# A nanobody against a Cytophagales PilZ domain protein

## The starting design and how it sat

The starting design was a 118-residue nanobody (VHH) modelled against a PilZ domain-containing protein from Cytophagales.

Target sequence: MSFPTGGFFNIEKVVEIPYNLEYGGFRRLLLTGRVDFGIVKMGDILCIPLKSGMHYHQRIHGIQLMRDQLNEATPDNNTVSLVFRSPEVKTEDIKTDLAYVMPLAY

Starting nanobody: QVQLVESGGGLVQAGGSLRLSCAASGSTSSIDFMGWYRQAPGKQRDFLAVIDREGDTYYADSVKGRFTISRDNAKNTAYLQMNSLKVEDTAVYYCAAINLGPPYARYWGQGTQVTVSS

Here is the predicted structure of the unmutated complex.
């Protein structure tokens, strides 16, 4: 049996970009880190660990490598940033640990 | 929760082999994955291999074909067989256990040194 196709993303840094009209007027959350294994794709729902031990789920809005936008990230991309719009959690509640792509079990 | 104890590290000549062990204790029924990472001085901790409950594995390209992860569910122990060792494999090797939750947790061992001499 092959491993699930969804990616496992090791969060190394959490950054909030505040509301700014130049960025379309949205608060943005950036999770900077590396894919340990699997593939993380644009539009995937990421299960983000919280310090409480719960998960926060949100759809990935962007994947950035330096100034480039990517459609997917793998271990070969090294460090990337996953971008989320209008997060419903505070950055300080996010655990810098392993996040994973929600399985498409349905 | 879960405690991890690595063993099997040491000094080995290039081309040689070494087998690492990682014994898990505590709330081990909740572990979804066991894996191995390594960290050379001045470098980031790098992923090497992971194994799930059913024994399915995934390897980083840098070690694929040379390293084999396995597990003994009865002993709650994971192994890393390292063959064809290179000087570049010199690092502290860390075992990890991952519980996807709830509650989410990733546990680390204290690490075991592997030194590959030419």

Numbering runs sequentially along each chain, not by an antibody scheme. All structures and changes in binding were computed, and none was checked by experiment.

The binder's F33 (CDR1), V50 and Y58 (CDR2) and F47 (framework) covered a patch of target phenylalanines: F3, F8 and F37. Nearby framework residues made polar contacts, Y37 with target D36, and R45 and D46 with target R34. In CDR3, I98 lay against target L98, L100 against target F8 and Y100, and Y104 among target P49, H55, D97 and L98. Binder R106 reached target N10, D36 and D97.

Each step was made on the working design, the best up to that point, and judged against it.

## CDR1 and CDR3 along the target's strands

Put simply, F33->T was predicted to make the binder stick far less tightly. The phenylalanine had rested on target F3 and F8, and the variant could not be placed with confidence. A small, polar threonine probably covered too little of those rings.

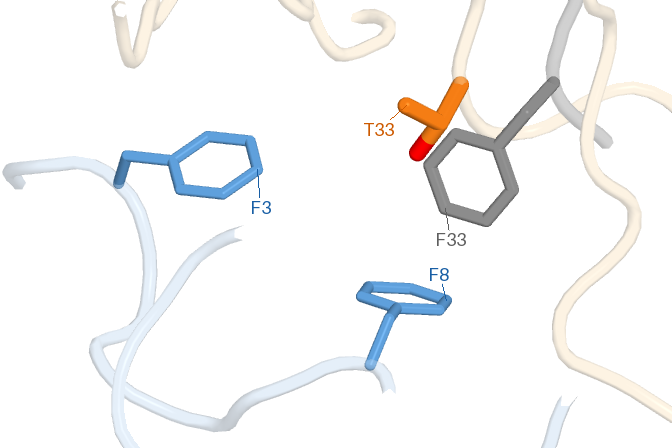
F33->T beside target F3 and F8, with the old side chain in gray, the new one in orange and target residues in blue. Here and below, any dashes link polar atoms that lie close in one sampled model; a bond that most other predictions lack is treated as absent in the text.

In CDR3, P103->V lowered the predicted affinity. The proline had only grazed target G53, and no reliable pose emerged with valine. So light a contact explains little, but proline restricts the backbone and may have helped shape the loop.

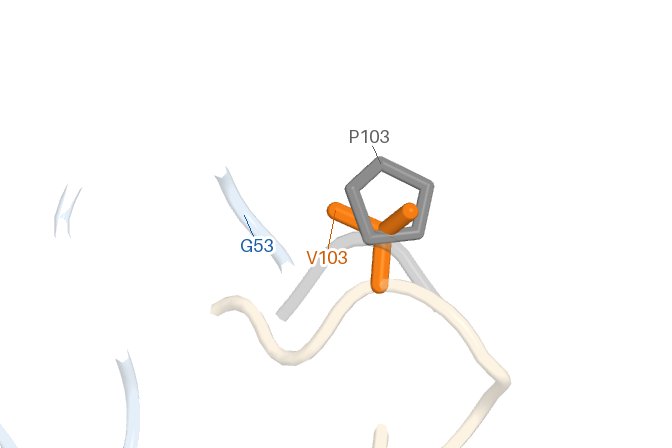
P103->V near target G53.

The computed effect of I98->Y on binding was a large reduction. The isoleucine had packed against target L98, whereas the tyrosine variant's position was uncertain. A long ring with a polar tip may have been a poor fit for this aliphatic contact.

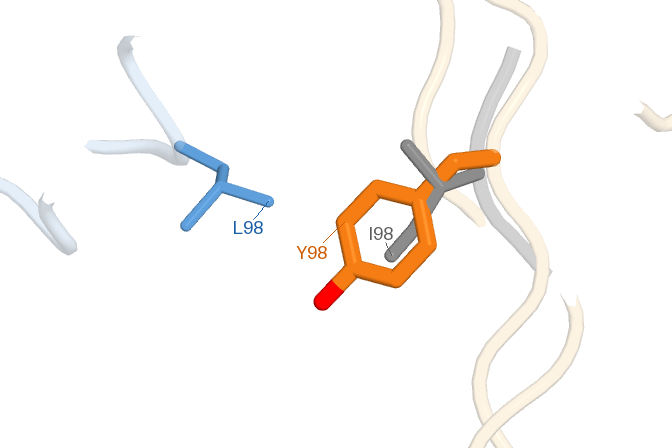
I98->Y, laid onto the earlier pose, with target L98.

With F33->P built in, the target was expected to find the binder a much looser partner. Again no dependable pose replaced the one with phenylalanine on target F3 and F8. Proline, like threonine, lacks an aromatic ring, and it could also have strained the backbone.

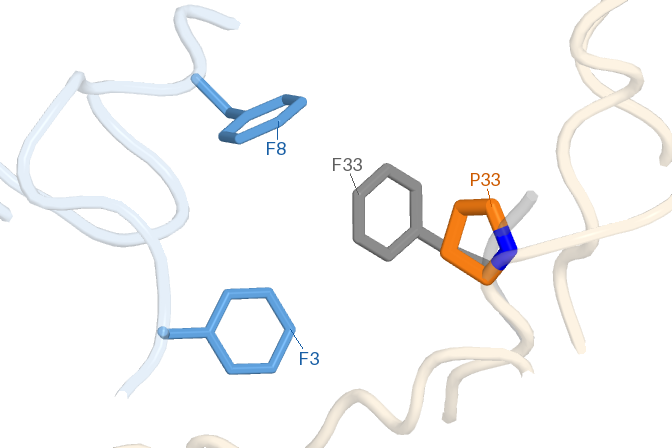
F33->P, laid onto the earlier pose, with target F3 and F8.

## CDR2 at the target's N-terminus, and the base of CDR3

The predicted affinity of the T57->Y variant came out behind the working design. Both residues merely brushed target F3, so the larger ring added no real packing. The contacts did not account for the loss.

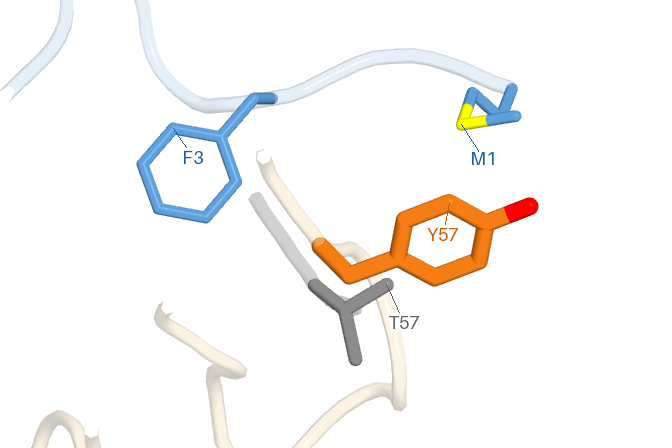
T57->Y near target M1 and F3.

I98->V made the modelled binder hold on less tightly. Valine is only one carbon shorter than the isoleucine that met target L98, yet the variant had no trustworthy pose. With both a larger and a smaller residue faring worse, the site appeared selective about size.

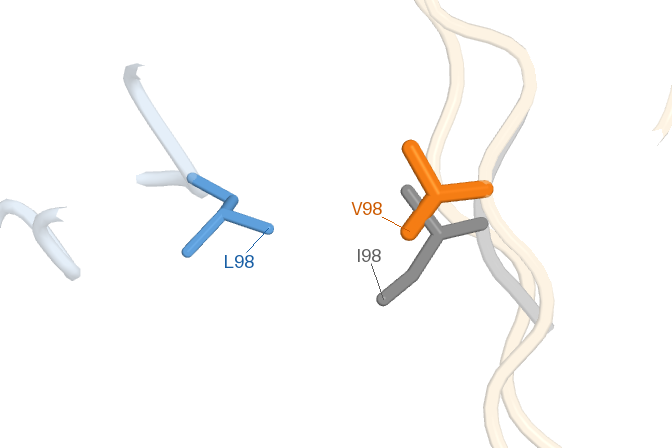
I98->V beside target L98.

D56->P raised the predicted affinity by a wide margin, and the variant became the working design. The aspartate had skimmed target M1, S2 and F3, and the proline made no consistent target contact. Elsewhere, binder V50 gained packing on target F8, P102 on target M54 and Y104 on target K95. Binder Y37 lost its packing on target D36, R106 its salt bridge to D36, and L100 its contact with target F8.

The benefit therefore seemed indirect. Proline may have stiffened the CDR2 turn, or removing a charge near the target's largely nonpolar N-terminus may have helped.

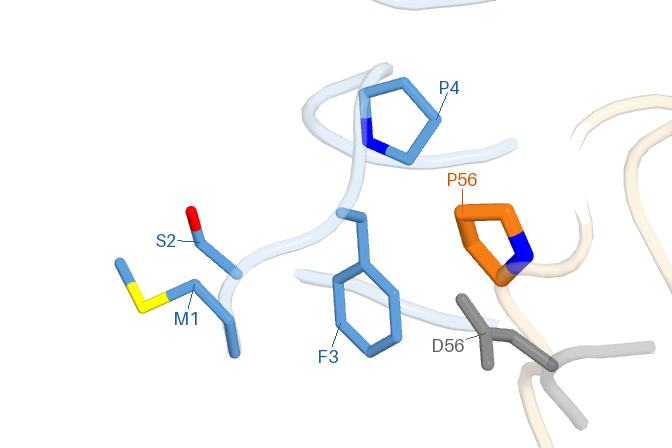
D56->P alongside target M1, S2, F3 and P4.

The effect of V50->I, judged against the new working design, was a steep fall in computed binding. Valine had packed on target F8 and F37, while isoleucine met F3 and F37. Binder P56 picked up target F3, but Y104 lost target K95. One extra carbon was apparently enough to disturb the seating on the phenylalanines.

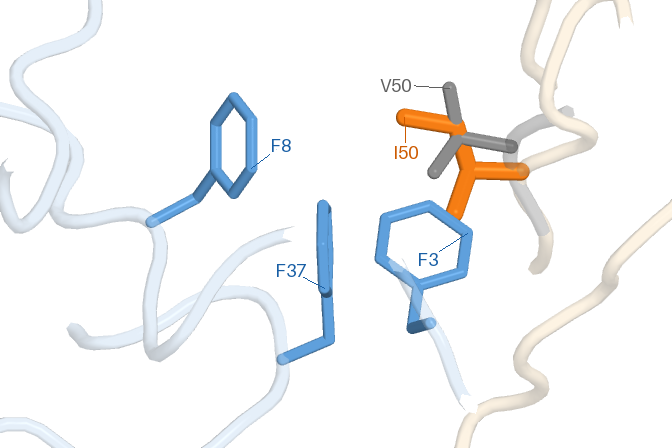
V50->I among target F3, F8 and F37.

## CDR3 between target H55 and Y100

Given Y104->V, the target was predicted to find the binder a far weaker partner. The tyrosine had packed on target P49, H55, K95, D97 and L98. It had also hydrogen-bonded to D97 and the backbone of L98, and formed a backbone-to-backbone bond with G53. Valine kept none of this and packed only on target Y100.

Binder Y37 and R106 regained contacts with target D36, and R106 reached target L98, but V50 and P102 lost target F8 and M54. Valine was probably too short to fill the tyrosine's site.

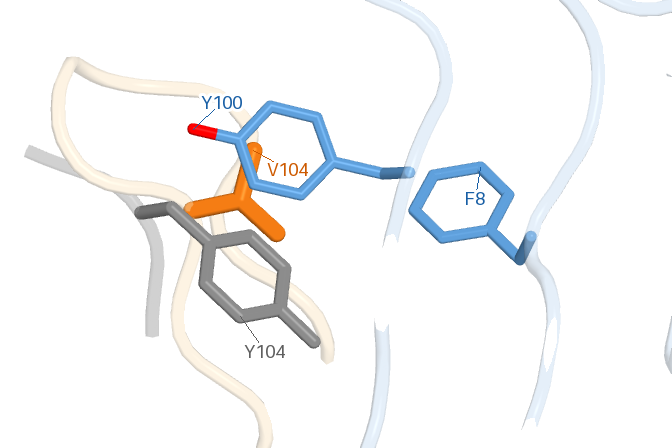
Y104->V with target F8 and Y100, the old binder laid onto the new pose.

In predicted affinity, Y104->R finished well behind the working design. The tyrosine's network gave way to an unresolved pose. Arginine is long and could in principle pair with target D97, but a flexible, charged chain was probably a poor substitute for a broad ring, especially near target K95.

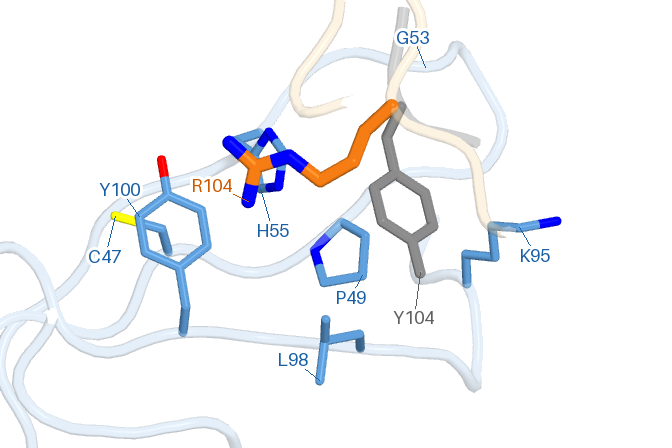
Y104->R, laid onto the earlier pose, with target P49, H55, K95, L98 and their neighbours.

In short, L100->V was computed to loosen the binder's grip considerably. The leucine had packed on target Y100 and made a backbone hydrogen bond to target H55. With valine the pose shifted, and the residue met target P4 and F8 instead.

Binder Y58, I98 and Y104 found target P75, F37 and Y100, respectively, while binder Q44, V50 and P102 lost target R34, F8 and M54. Leucine's reach and shape may have helped keep CDR3 in register.

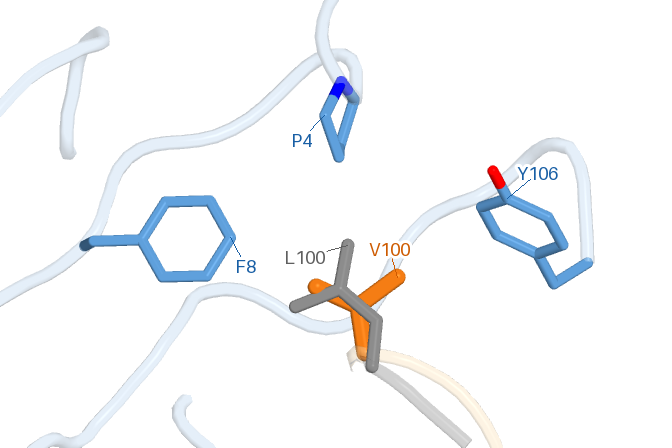
L100->V with target P4, F8 and Y106, the old binder laid onto the new pose.

## The hydrophobic centre around target F8 and L98

V50->F cut the modelled affinity sharply. The phenylalanine kept valine's contact with target F37 but exchanged F8 for L98, and binder I98 and Y104 both lost their packing on that leucine. New packing of binder Y37 on target D36 and R106 on target D97 did not compensate. Like isoleucine, this larger residue gave up target F8, suggesting that the space suited something as compact as valine.

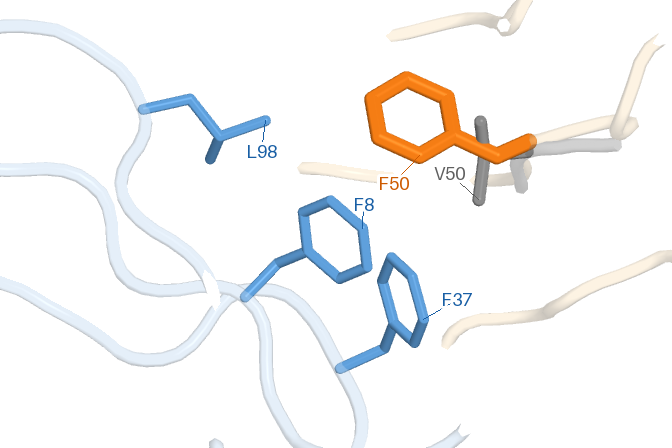
V50->F among target F8, F37 and L98.

The predicted effect of I98->V, now made with P56 in place, was a large drop in binding. Valine scarcely reached target L98, where isoleucine had packed. Binder Y104 also lost that leucine, although R106 moved onto it and Y37 packed on target D36. Isoleucine's extra carbon seemed to support a small cluster of contacts.

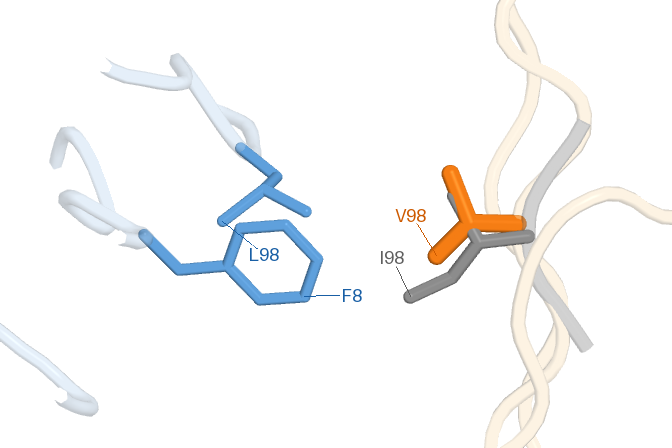
I98->V with target F8 and L98.

## The site lined by target P49, H55 and D97

With Y104->W, the target was expected to find the binder an essentially unchanged partner, and the working design kept its tyrosine. Tryptophan preserved the packing on target P49, H55, K95 and D97 and the backbone bond to G53. It lost the hydrogen bond to D97 and both contacts with L98, while binder Y37 gained packing on target D36. This suggested that a large aromatic surface mattered more than tyrosine's particular hydrogen bonds.

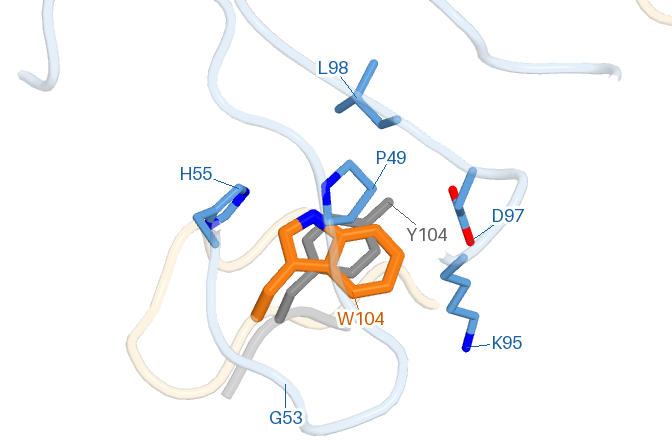
Y104->W among target P49, G53, H55, K95, D97 and L98.

The computed affinity of Y104->N fell far short of the working design's. In place of tyrosine's close packing and hydrogen bonds, asparagine made only glancing contact with target C47, H55, L98 and Y100. Binder P102 also lost target M54. Being able to form hydrogen bonds was apparently not enough without a ring to fill the site.

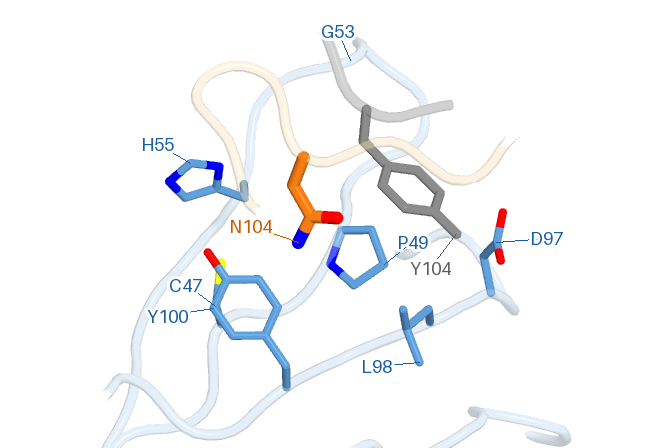
Y104->N with target C47, P49, H55, L98, Y100 and their neighbours.

## CDR2 and CDR3 from target F3 to M54

Put simply, Y58->R was predicted to make the binder stick more tightly, and it joined P56 in the working design. Arginine packed on target F3 and F37, as tyrosine had. Binder F33 and D52 gained packing on target P4, and Y37 on target D36. Arginine's flat, positive end can lie against aromatic rings, and its flexibility may have let the target's N-terminus settle closer. No new salt bridge appeared.

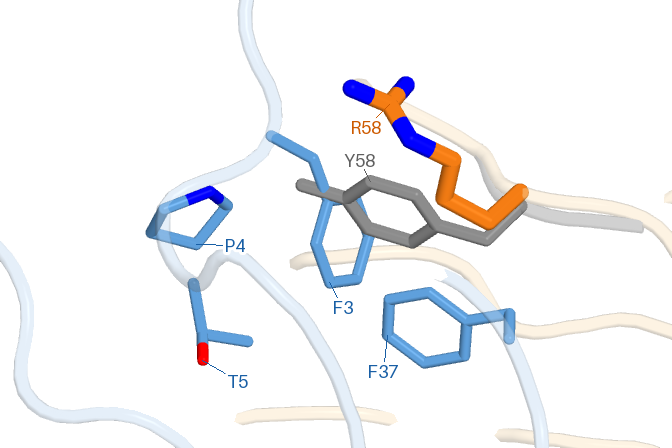
Y58->R with target F3, P4, T5 and F37.

L100->Y brought the predicted affinity down a long way. Leucine had packed just on target Y100. Tyrosine kept that contact, added target G6, G7, F8 and F37, and hydrogen-bonded to the backbones of target G7 and V101. These added contacts did not explain the loss, though wedging in a ring may have carried a cost in strain or buried polarity.

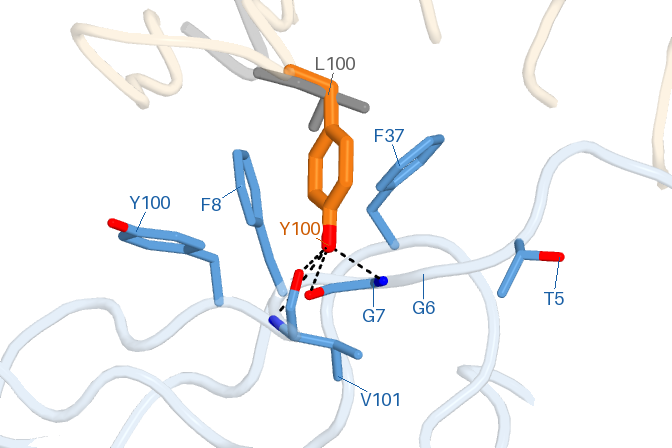
L100->Y with target G6, G7, F8, F37, Y100 and V101, the old binder laid onto the new pose.

The modelled effect of D52->L was a major reduction in binding. Leucine retained the aspartate's packing on target P4 and added F3, but binder P56 lost target S2. That small exchange hardly explained the outcome. The aspartate may have supported the CDR2 turn in a way leucine could not.

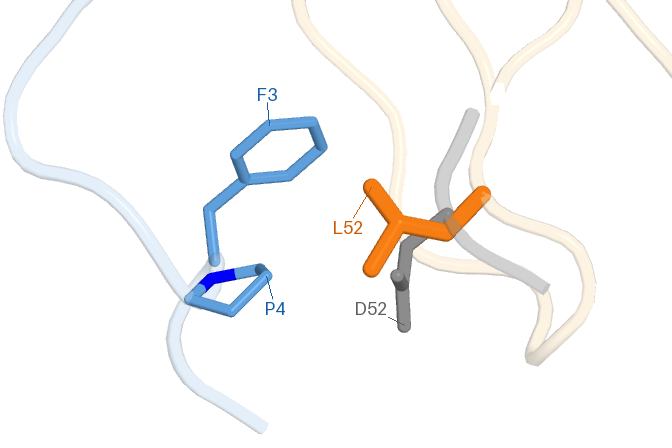
D52->L beside target F3 and P4.

With P103->L, the target was predicted to find the binder a looser partner. Proline had by now settled on target G53. Leucine touched both G53 and M54, but neighbouring binder P102 lost M54, so that contact merely changed hands. As with valine, losing proline's backbone constraint was a plausible cause.

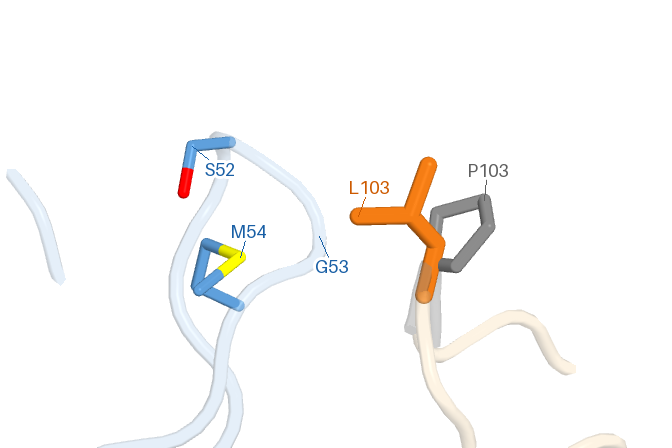
P103->L near target S52, G53 and M54.

## What the target wants from a binder

The best design overall carried D56->P/Y58->R. It had a confidently modelled interface and was predicted to bind far better than the starting design.

Final nanobody: QVQLVESGGGLVQAGGSLRLSCAASGSTSSIDFMGWYRQAPGKQRDFLAVIDREGPTRYADSVKGRFTISRDNAKNTAYLQMNSLKVEDTAVYYCAAINLGPPYARYWGQGTQVTVSS

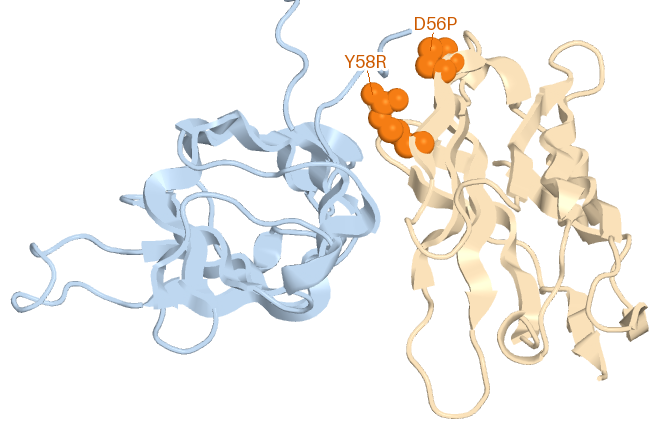
The final complex, with the target in pale blue, the binder in pale orange and the side chains that differ from the start as orange spheres.

The predictions favored closely fitted packing on target F3, F8, F37 and L98. On the binder, that meant phenylalanine at 33, a compact valine at 50 and isoleucine at 98. In CDR3 they favored leucine at 100 against target Y100, proline at 103, and a large aromatic at 104, either tyrosine or tryptophan, against target P49, H55, K95 and D97.

Beside the target's N-terminus, the preferred CDR2 residues were aspartate at 52, proline at 56, threonine at 57 and arginine at 58. The framework contacts with target R34 and D36, and those of binder R106 with target N10 and D97, were present in the final model, but no step tested them directly.

The changes to avoid, by these predictions, were removing the ring at binder 33 or 104, enlarging 50 or 57, resizing 98 or 100, putting leucine at 52 and replacing the proline at 103. Extra contacts alone were a poor guide, and this target appeared to reward fit and loop shape more than bulk.